Target: core-binding (CB) domain-containing protein from Tautonia plasticadhaerens; the sequence may be one domain of it.

Target sequence: MLVDLERKAERRKAGFIDGFTEAGRSPILGLMSDYLGDMKLGGRSERHRKDTERLLRIVIRECGFETLASLHATKLDKFLARLTSSARTKNTHRQAILGFANWCVRKGHLEFNPLGD

Starting binder, a 65-residue minibinder: SEKERVQKEALELAEFLRKVEKKSKNPEVADDAKYLAEKIEEEVGDMGPDLLRLFRTEAEEIINQ

Computed backbone of the complex, before any changes:
Amino acid sequence: MLVDLERKAERRKAGFIDGFTEAGRSPILGLMSDYLGDMKLGGRSERHRKDTERLLRIVIRECGFETLASLHATKLDKFLARLTSSARTKNTHRQAILGFANWCVRKGHLEFNPLGD
Amino acid sequence: SEKERVQKEALELAEFLRKVEKKSKNPEVADDAKYLAEKIEEEVGDMGPDLLRLFRTEAEEIINQ
Repeated sequence: MLVDLERKAERRKAGFIDGFTEAGRSPILGLMSDYLGDMKLGGRSERHRKDTERLLRIVIRECGFETLASLHATKLDKFLARLTSSARTKNTHRQAILGFANWCVRKGHLEFNPLGD
Repeated sequence: SEKERVQKEALELAEFLRKVEKKSKNPEVADDAKYLAEKIEEEVGDMGPDLLRLFRTEAEEIINQ
């Protein structure tokens, strides 16, 4: 009991509730916009950002990822299995959503990437 | 074959988008149509029915801007 309360207090001090921040409970498209904005500030080309946005919108829509809480590896795997395309095309979609999820971890919106590595 | 049919339909969609690019009076629609046609042309060698469906959905969104 006491140790569990101390752990919960530490997570709330760090801004996590149930493994994600308050920002992580907002619509995922707003976080996506922030991610693309950081890519621009980091010097990524307009074409690269447009390609990334397209891939993210596809994955988010097809998997039903409305918030960070809805990110699930099984849903991503099922979407990728439905694509009757090469492993290269599947990996392009996977890498786009993984990059976004990893960015969410770096920004403190997630404790860990729920889509794996 | 189904693959040849899907590839033909993908190229027809890209051609349609190229016409939208040239004829649209909305520069945002024209730019988006050009971009999507280019993406379809890049992916046509790896085109399956599900990927074509995704491209068709995107094309509809551009037209409905």

The structures are models, and every effect on binding given here is read from a computed interface score; none of it has been measured in an experiment.

## Variant 1: D31E

The mutation D31E, in helix 2 of the binder, is expected to make a much weaker binder. In the parent sequence, Asp31 only grazes the target's Lys50. With Glu31 the model no longer places the binder confidently, so its new contacts can't be read. Charge is unchanged, so the longer side chain may be what fits poorly, though the contacts don't show why. The parent sequence stays.

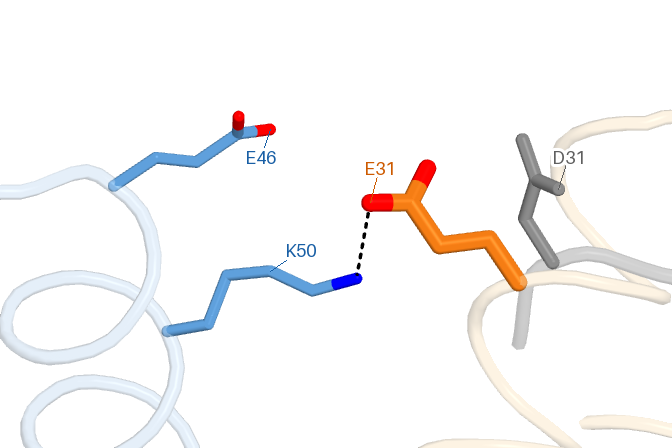
Close-up of D31E near the target's Glu46 and Lys50, with the old side chain in gray, the new one in orange and the target's residues in blue. Dashes in these pictures mark polar contacts in a single prediction; the text counts only contacts that most of the models share.

## Variant 2: D46L

D46L changes the loop between helices 2 and 3, and the predicted effect is strongly negative. Asp46 lies against the target's Ser85 and Ser86 and hydrogen-bonds to Ser86, including its backbone, and to Thr89. Leu46 instead rests on Glu62 and Phe79, with its own backbone hydrogen-bonded to Arg61, and the whole binder sits differently. A likely reason is that leucine's nonpolar side chain cannot hydrogen-bond to this polar patch. The mutation is dropped.

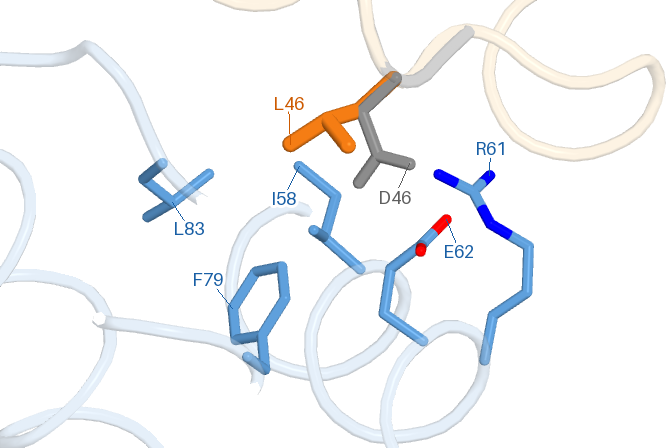
Close-up of D46L, with the old binder laid onto the new pose, near the target's Ile58, Arg61, Glu62, Phe79 and Leu83.

## Variant 3: P49Y

P49Y, at the start of helix 3, comes out behind the parent sequence in the prediction, by a clear margin. Pro49 makes only slight contact with the target's Thr84. Tyr49 gains a hydrogen bond from its backbone to Thr84, but the binder's Asp46 no longer rests against Ser85. The new bond apparently doesn't make up for what the bulkier residue disturbs. Pro49 is kept.

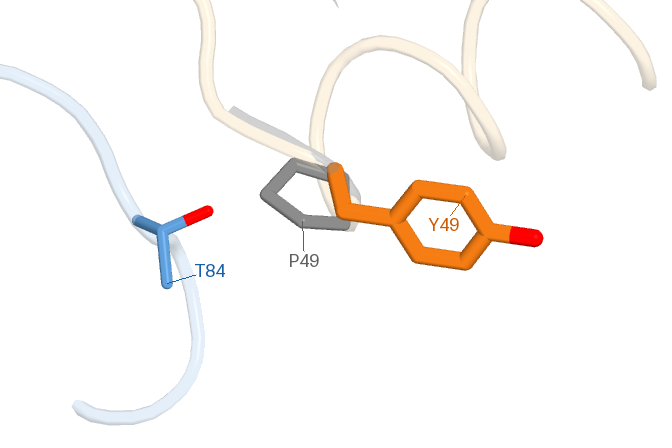
Close-up of P49Y near the target's Thr84.

## Variant 4: D50S

D50S, in helix 3, is predicted to diminish binding severely. Asp50 lies against the target's Leu83. Ser50 is smaller and uncharged, and the model finds no placement it trusts, so no new contact can be described. Losing size and negative charge together may be the problem. The parent sequence is unchanged.

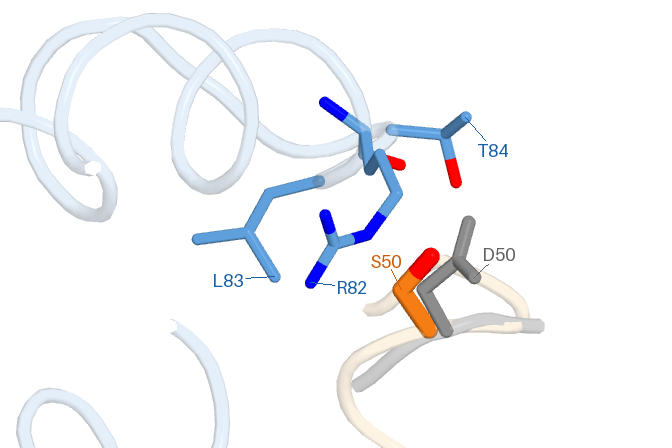
Close-up of D50S, with the variant laid onto the earlier design's pose, near the target's Arg82, Leu83 and Thr84.

## Variant 5: L36F

The next mutation, L36F in helix 2, is predicted to be highly damaging. Leu36 has only a marginal contact with the target's Arg54, so little direct binding is at stake. Phe36 leaves the model without a reliable pose. Its larger ring may not fit in the space leucine fills, but the contacts cannot confirm this. Leu36 remains.

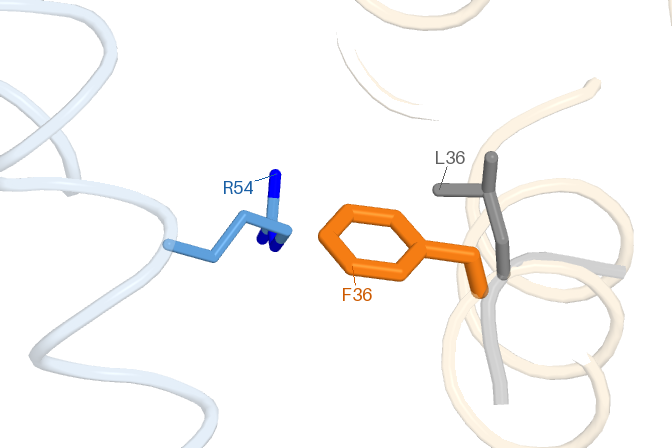
Close-up of L36F near the target's Arg54.

## Variant 6: D46E/P49G

Joining D46E in the loop to P49G at the start of helix 3 is expected to give a far weaker binder. Glu46 keeps the negative charge but only leans on the target's Ser86; the hydrogen bonds of Asp46 to Ser86 and Thr89 are gone. Gly49 has no lasting contact with the target. Elsewhere, Glu43 and Gly48 of the binder gain hydrogen bonds to Thr89 and Thr84, while Glu42 loses its salt bridge with Arg47 and Tyr35 its packing against Arg54. The longer acid may suit the serine patch less well, but the two mutations can't be separated. Neither is carried forward.

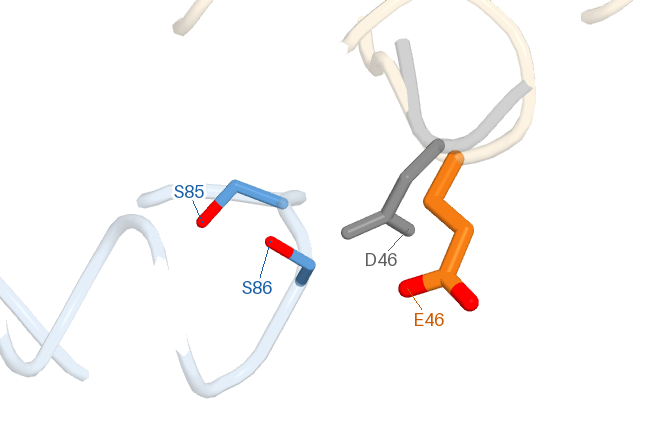
Close-up of D46E, with the old binder laid onto the new pose, near the target's Ser85 and Ser86.

## Variant 7: E58D

E58D, in helix 3, is expected to be a stronger binder, and it becomes the new parent sequence. Glu58 forms a salt bridge with the target's Arg54 and lies along Arg54 and Ile58. The shorter Asp58 gives up that packing but pairs with both Arg54 and Arg61. Elsewhere, the binder's Glu43 loses its salt bridge with Arg88. Sharing one negative charge between two arginines plausibly accounts for the gain.

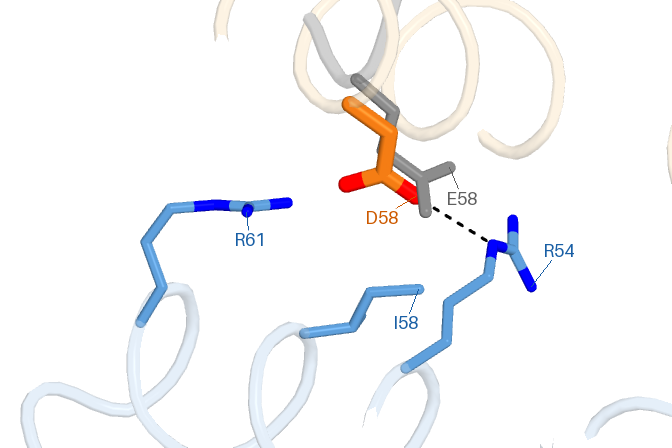
Close-up of E58D near the target's Arg54, Ile58 and Arg61.

## Variant 8: G48E

In the loop, G48E is predicted to be severely damaging. Gly48 sits close to the target's Thr84 with little contact. Glu48 yields no dependable pose. Glycine has no side chain, so any replacement adds bulk, and a tight spot beside the target may not allow it. Gly48 stays.

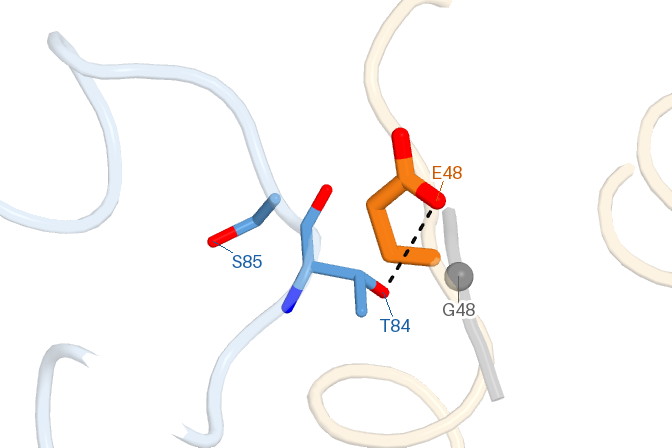
Close-up of G48E near the target's Thr84 and Ser85.

## Variant 9: K39H

K39H, in helix 2, falls far behind the parent sequence in the prediction. Lys39 forms a salt bridge with the target's Asp51, although it also sits near the like-charged Arg47. His39 is not modelled in any position that can be trusted. Histidine is mostly uncharged at neutral pH, so a weakened attraction to Asp51 is a reasonable explanation. Lys39 is retained.

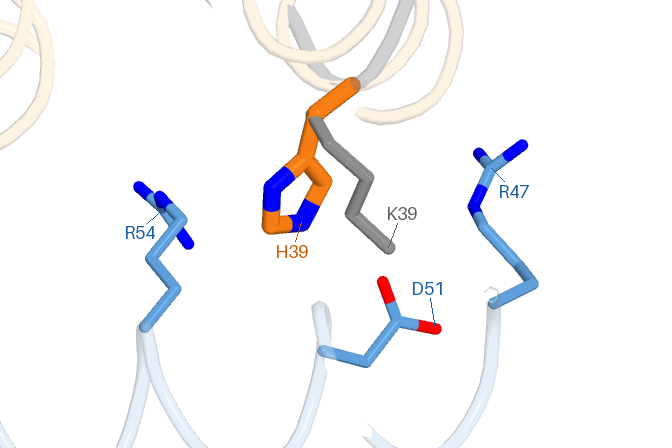
Close-up of K39H, with the variant laid onto the earlier design's pose, near the target's Arg47, Asp51 and Arg54.

## Variant 10: E42R

E42R reverses a charge in helix 2, and the computed effect on binding is heavily negative. Glu42 forms a salt bridge with the target's Arg47. With Arg42, the pose becomes uncertain. A positive side chain here would probably repel Arg47 rather than attract it. The parent sequence keeps Glu42.

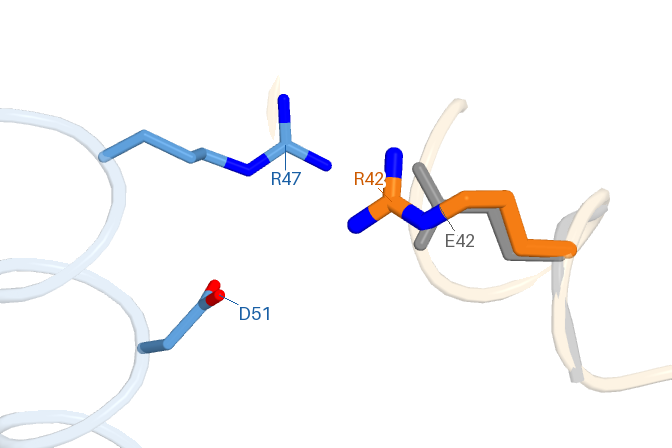
Close-up of E42R, with the variant laid onto the earlier design's pose, near the target's Arg47 and Asp51.

## Variant 11: P49E/D58N

P49E and D58N, both in helix 3, are together predicted to weaken binding greatly. Pro49 rests against the target's Thr84, a contact that Glu49 mostly loses. Asn58 lies against Arg54 and Ile58 but no longer has the salt bridges of Asp58 to Arg54 and Arg61. The binder's Glu43 regains its salt bridge with Arg88, while Asp46 loses its packing on Ser85. Asparagine has no charge to offer the arginines, a likely part of the loss, though P49E may share in it. Both mutations are discarded.

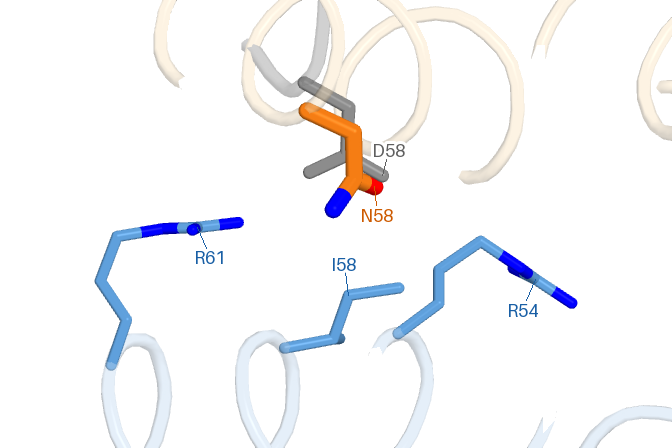
Close-up of D58N near the target's Arg54, Ile58 and Arg61.

## Variant 12: D32W/Y35N

This pair in helix 2, D32W with Y35N, is expected to bind much more weakly. Asp32 forms a salt bridge with the target's Lys50. Tyr35 lies across Arg47, Lys50 and Arg54 and hydrogen-bonds to Asp51. With Trp32 and Asn35 the model settles on no convincing pose. The pair removes both a charge that suits Lys50 and a broad aromatic ring, though their shares in the loss are unknown. The parent sequence stands.

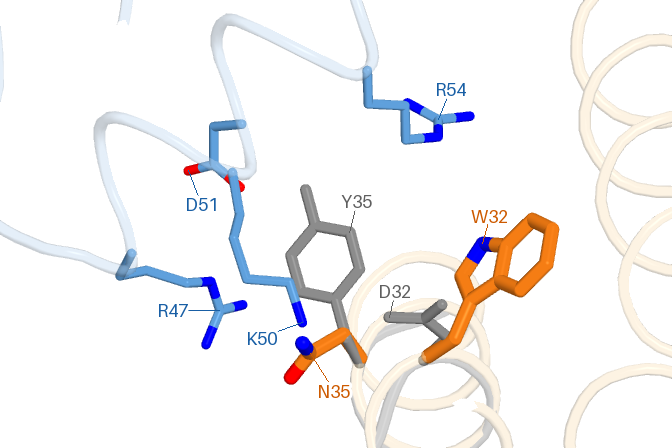
Close-up of D32W and Y35N, with the variant laid onto the earlier design's pose, near the target's Arg47, Lys50, Asp51 and Arg54.

## Variant 13: Y35H/L36V

Also in helix 2, Y35H and L36V together put the variant well behind in the prediction. His35 keeps a hydrogen bond to the target's Asp51 and touches Arg47, but loses the packing of Tyr35 on Lys50 and Arg54. Val36, like Leu36, hardly meets Arg54. Elsewhere, Glu42 loses its salt bridge with Arg47, while Gly48 and Leu51 of the binder gain contacts with Thr84 and Leu83. The smaller ring at position 35 may cover the target less well, but the pair leaves this unproven. Neither mutation is kept.

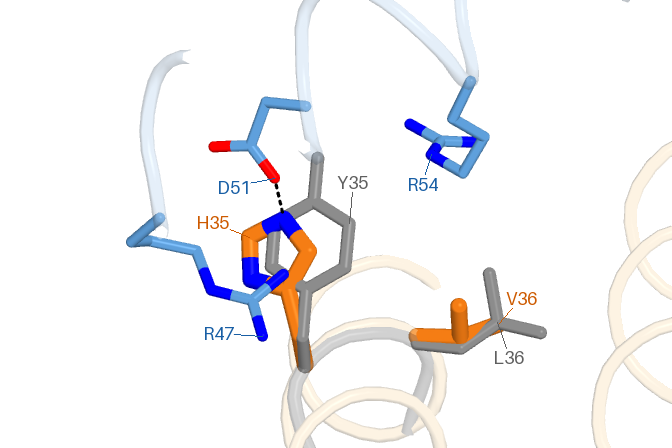
Close-up of Y35H and L36V, with the old binder laid onto the new pose, near the target's Arg47, Asp51 and Arg54.

## Variant 14: D31E

D31E returns, now on the parent sequence that carries Asp58, and is again predicted to be strongly damaging. As before, Asp31 has only a faint contact with the target's Lys50, and Glu31 gives no trustworthy pose. The E58D background doesn't rescue it, and the contacts still don't say why. Asp31 is kept.

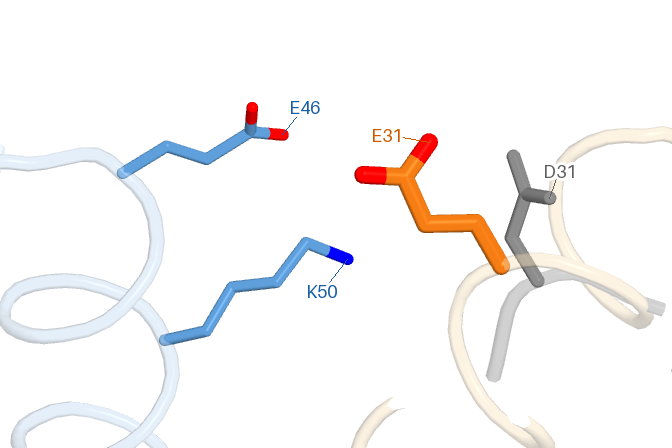
Close-up of D31E near the target's Glu46 and Lys50.

## Variant 15: E28K/D50E

E28K in helix 2 and D50E in helix 3 are together predicted to boost binding, and both enter the parent sequence. Position 28 has no lasting contact with the target before or after. Asp50 lies against Arg82 and Leu83; Glu50 keeps this packing and adds a salt bridge with Arg82, despite sitting near the like-charged Glu62. The backbone of the binder's Asp46 also gains a hydrogen bond to Ser85. The new salt bridge makes D50E the likelier source of the gain, but E28K isn't tested alone.

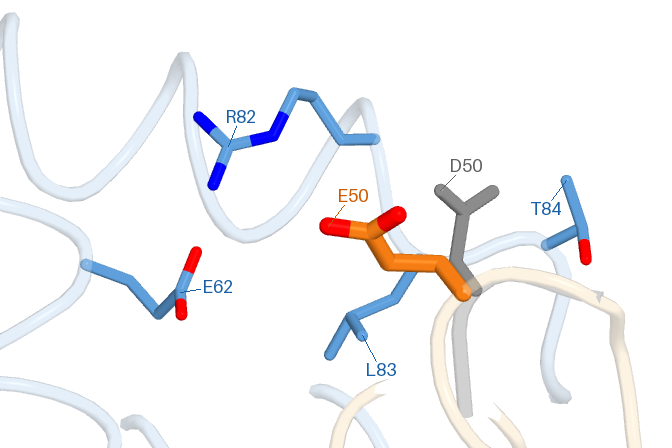
Close-up of D50E near the target's Glu62, Arg82, Leu83 and Thr84.

## Variant 16: E38Y/D46H

With E38Y in helix 2 and D46H in the loop, the variant is predicted to be a far weaker binder. Glu38 forms a salt bridge with the target's Arg47, and Tyr38 has no lasting contact. Asp46 hydrogen-bonds to Ser85, Ser86 and Thr89, whereas His46 lies against Leu83 in a shifted pose. Two negative charges facing a basic target are gone, which may explain the drop, but not which mutation matters more. The parent sequence keeps both acids.

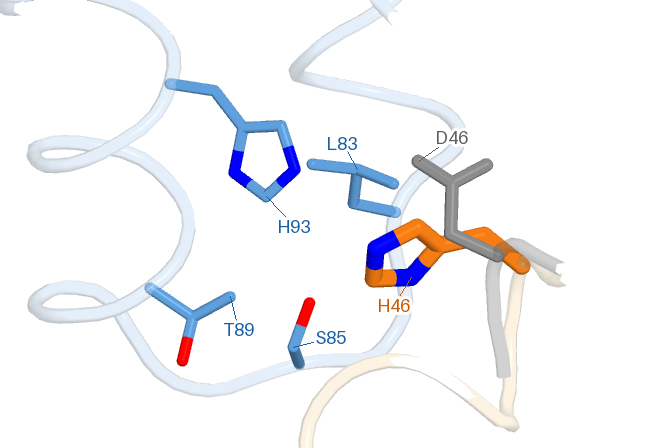
Close-up of D46H, with the old binder laid onto the new pose, near the target's Leu83, Ser85, Thr89 and His93.

## Variant 17: T57I

T57I, in helix 3, comes out ahead in the prediction and is carried forward. Thr57 scarcely reaches the target's Arg61, while Ile57 lies against it. The larger, more nonpolar side chain probably covers the carbon-rich part of the arginine better.

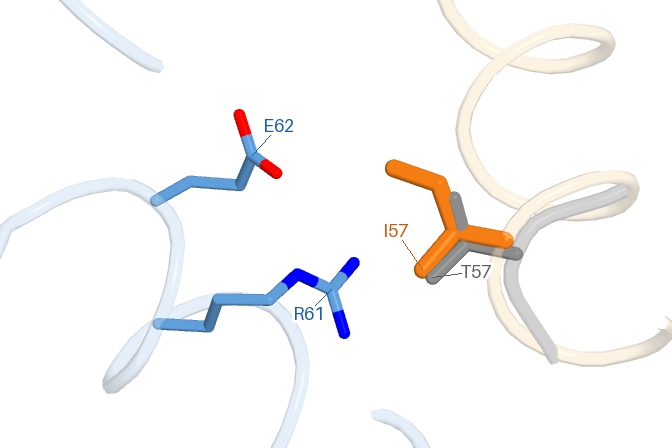
Close-up of T57I near the target's Arg61 and Glu62.

## The final design

The best design carries E28K, D50E, T57I and E58D, and is predicted to bind far more strongly than the starting binder.

Final binder sequence: SEKERVQKEALELAEFLRKVEKKSKNPKVADDAKYLAEKIEEEVGDMGPELLRLFRIDAEEIINQ

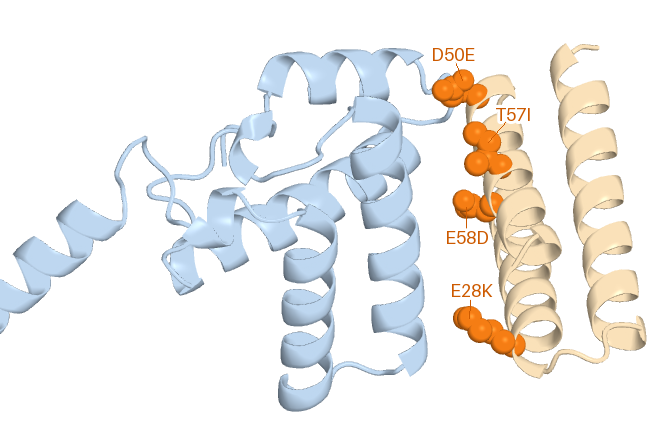
The whole final complex, with the target in pale blue, the binder in pale orange and the side chains that differ from the start shown as orange spheres.

## What this target wants from a binder

The site is rich in arginine and lysine, and the predictions favor a binder that meets it with well-placed acids. In helix 2, Asp32 pairs with the target's Lys50, and Glu38 and Glu42 pair with Arg47. Reversing the charge at 42 is predicted to be very costly; losses at 32 and 38 are seen only in pairs. Lys39 is the useful exception, because it answers Asp51. Tyr35 offers an aromatic surface and a hydrogen bond, and both variants that replace it fall far behind, each alongside a second mutation.

In the loop, position 46 favors aspartate, which can hydrogen-bond to Ser86 and Thr89. Leucine alone fails there, and glutamate and histidine fail in pairs. Gly48 is best left without a side chain, and Pro49 is best left alone: tyrosine is predicted to be worse, and glycine and glutamate do badly in company.

In helix 3, position 50 favors a longer acid that reaches Arg82, position 57 a nonpolar side chain against Arg61, and position 58 a short acid near Arg54 and Arg61. Leu54, never varied, fills the nonpolar spot formed by Ile58 and Phe79.

Small changes at the edge can also be costly in the model: D31E and L36F barely involve the target, yet both undo the predicted pose. Matching charge is not enough; length and bulk have to fit too.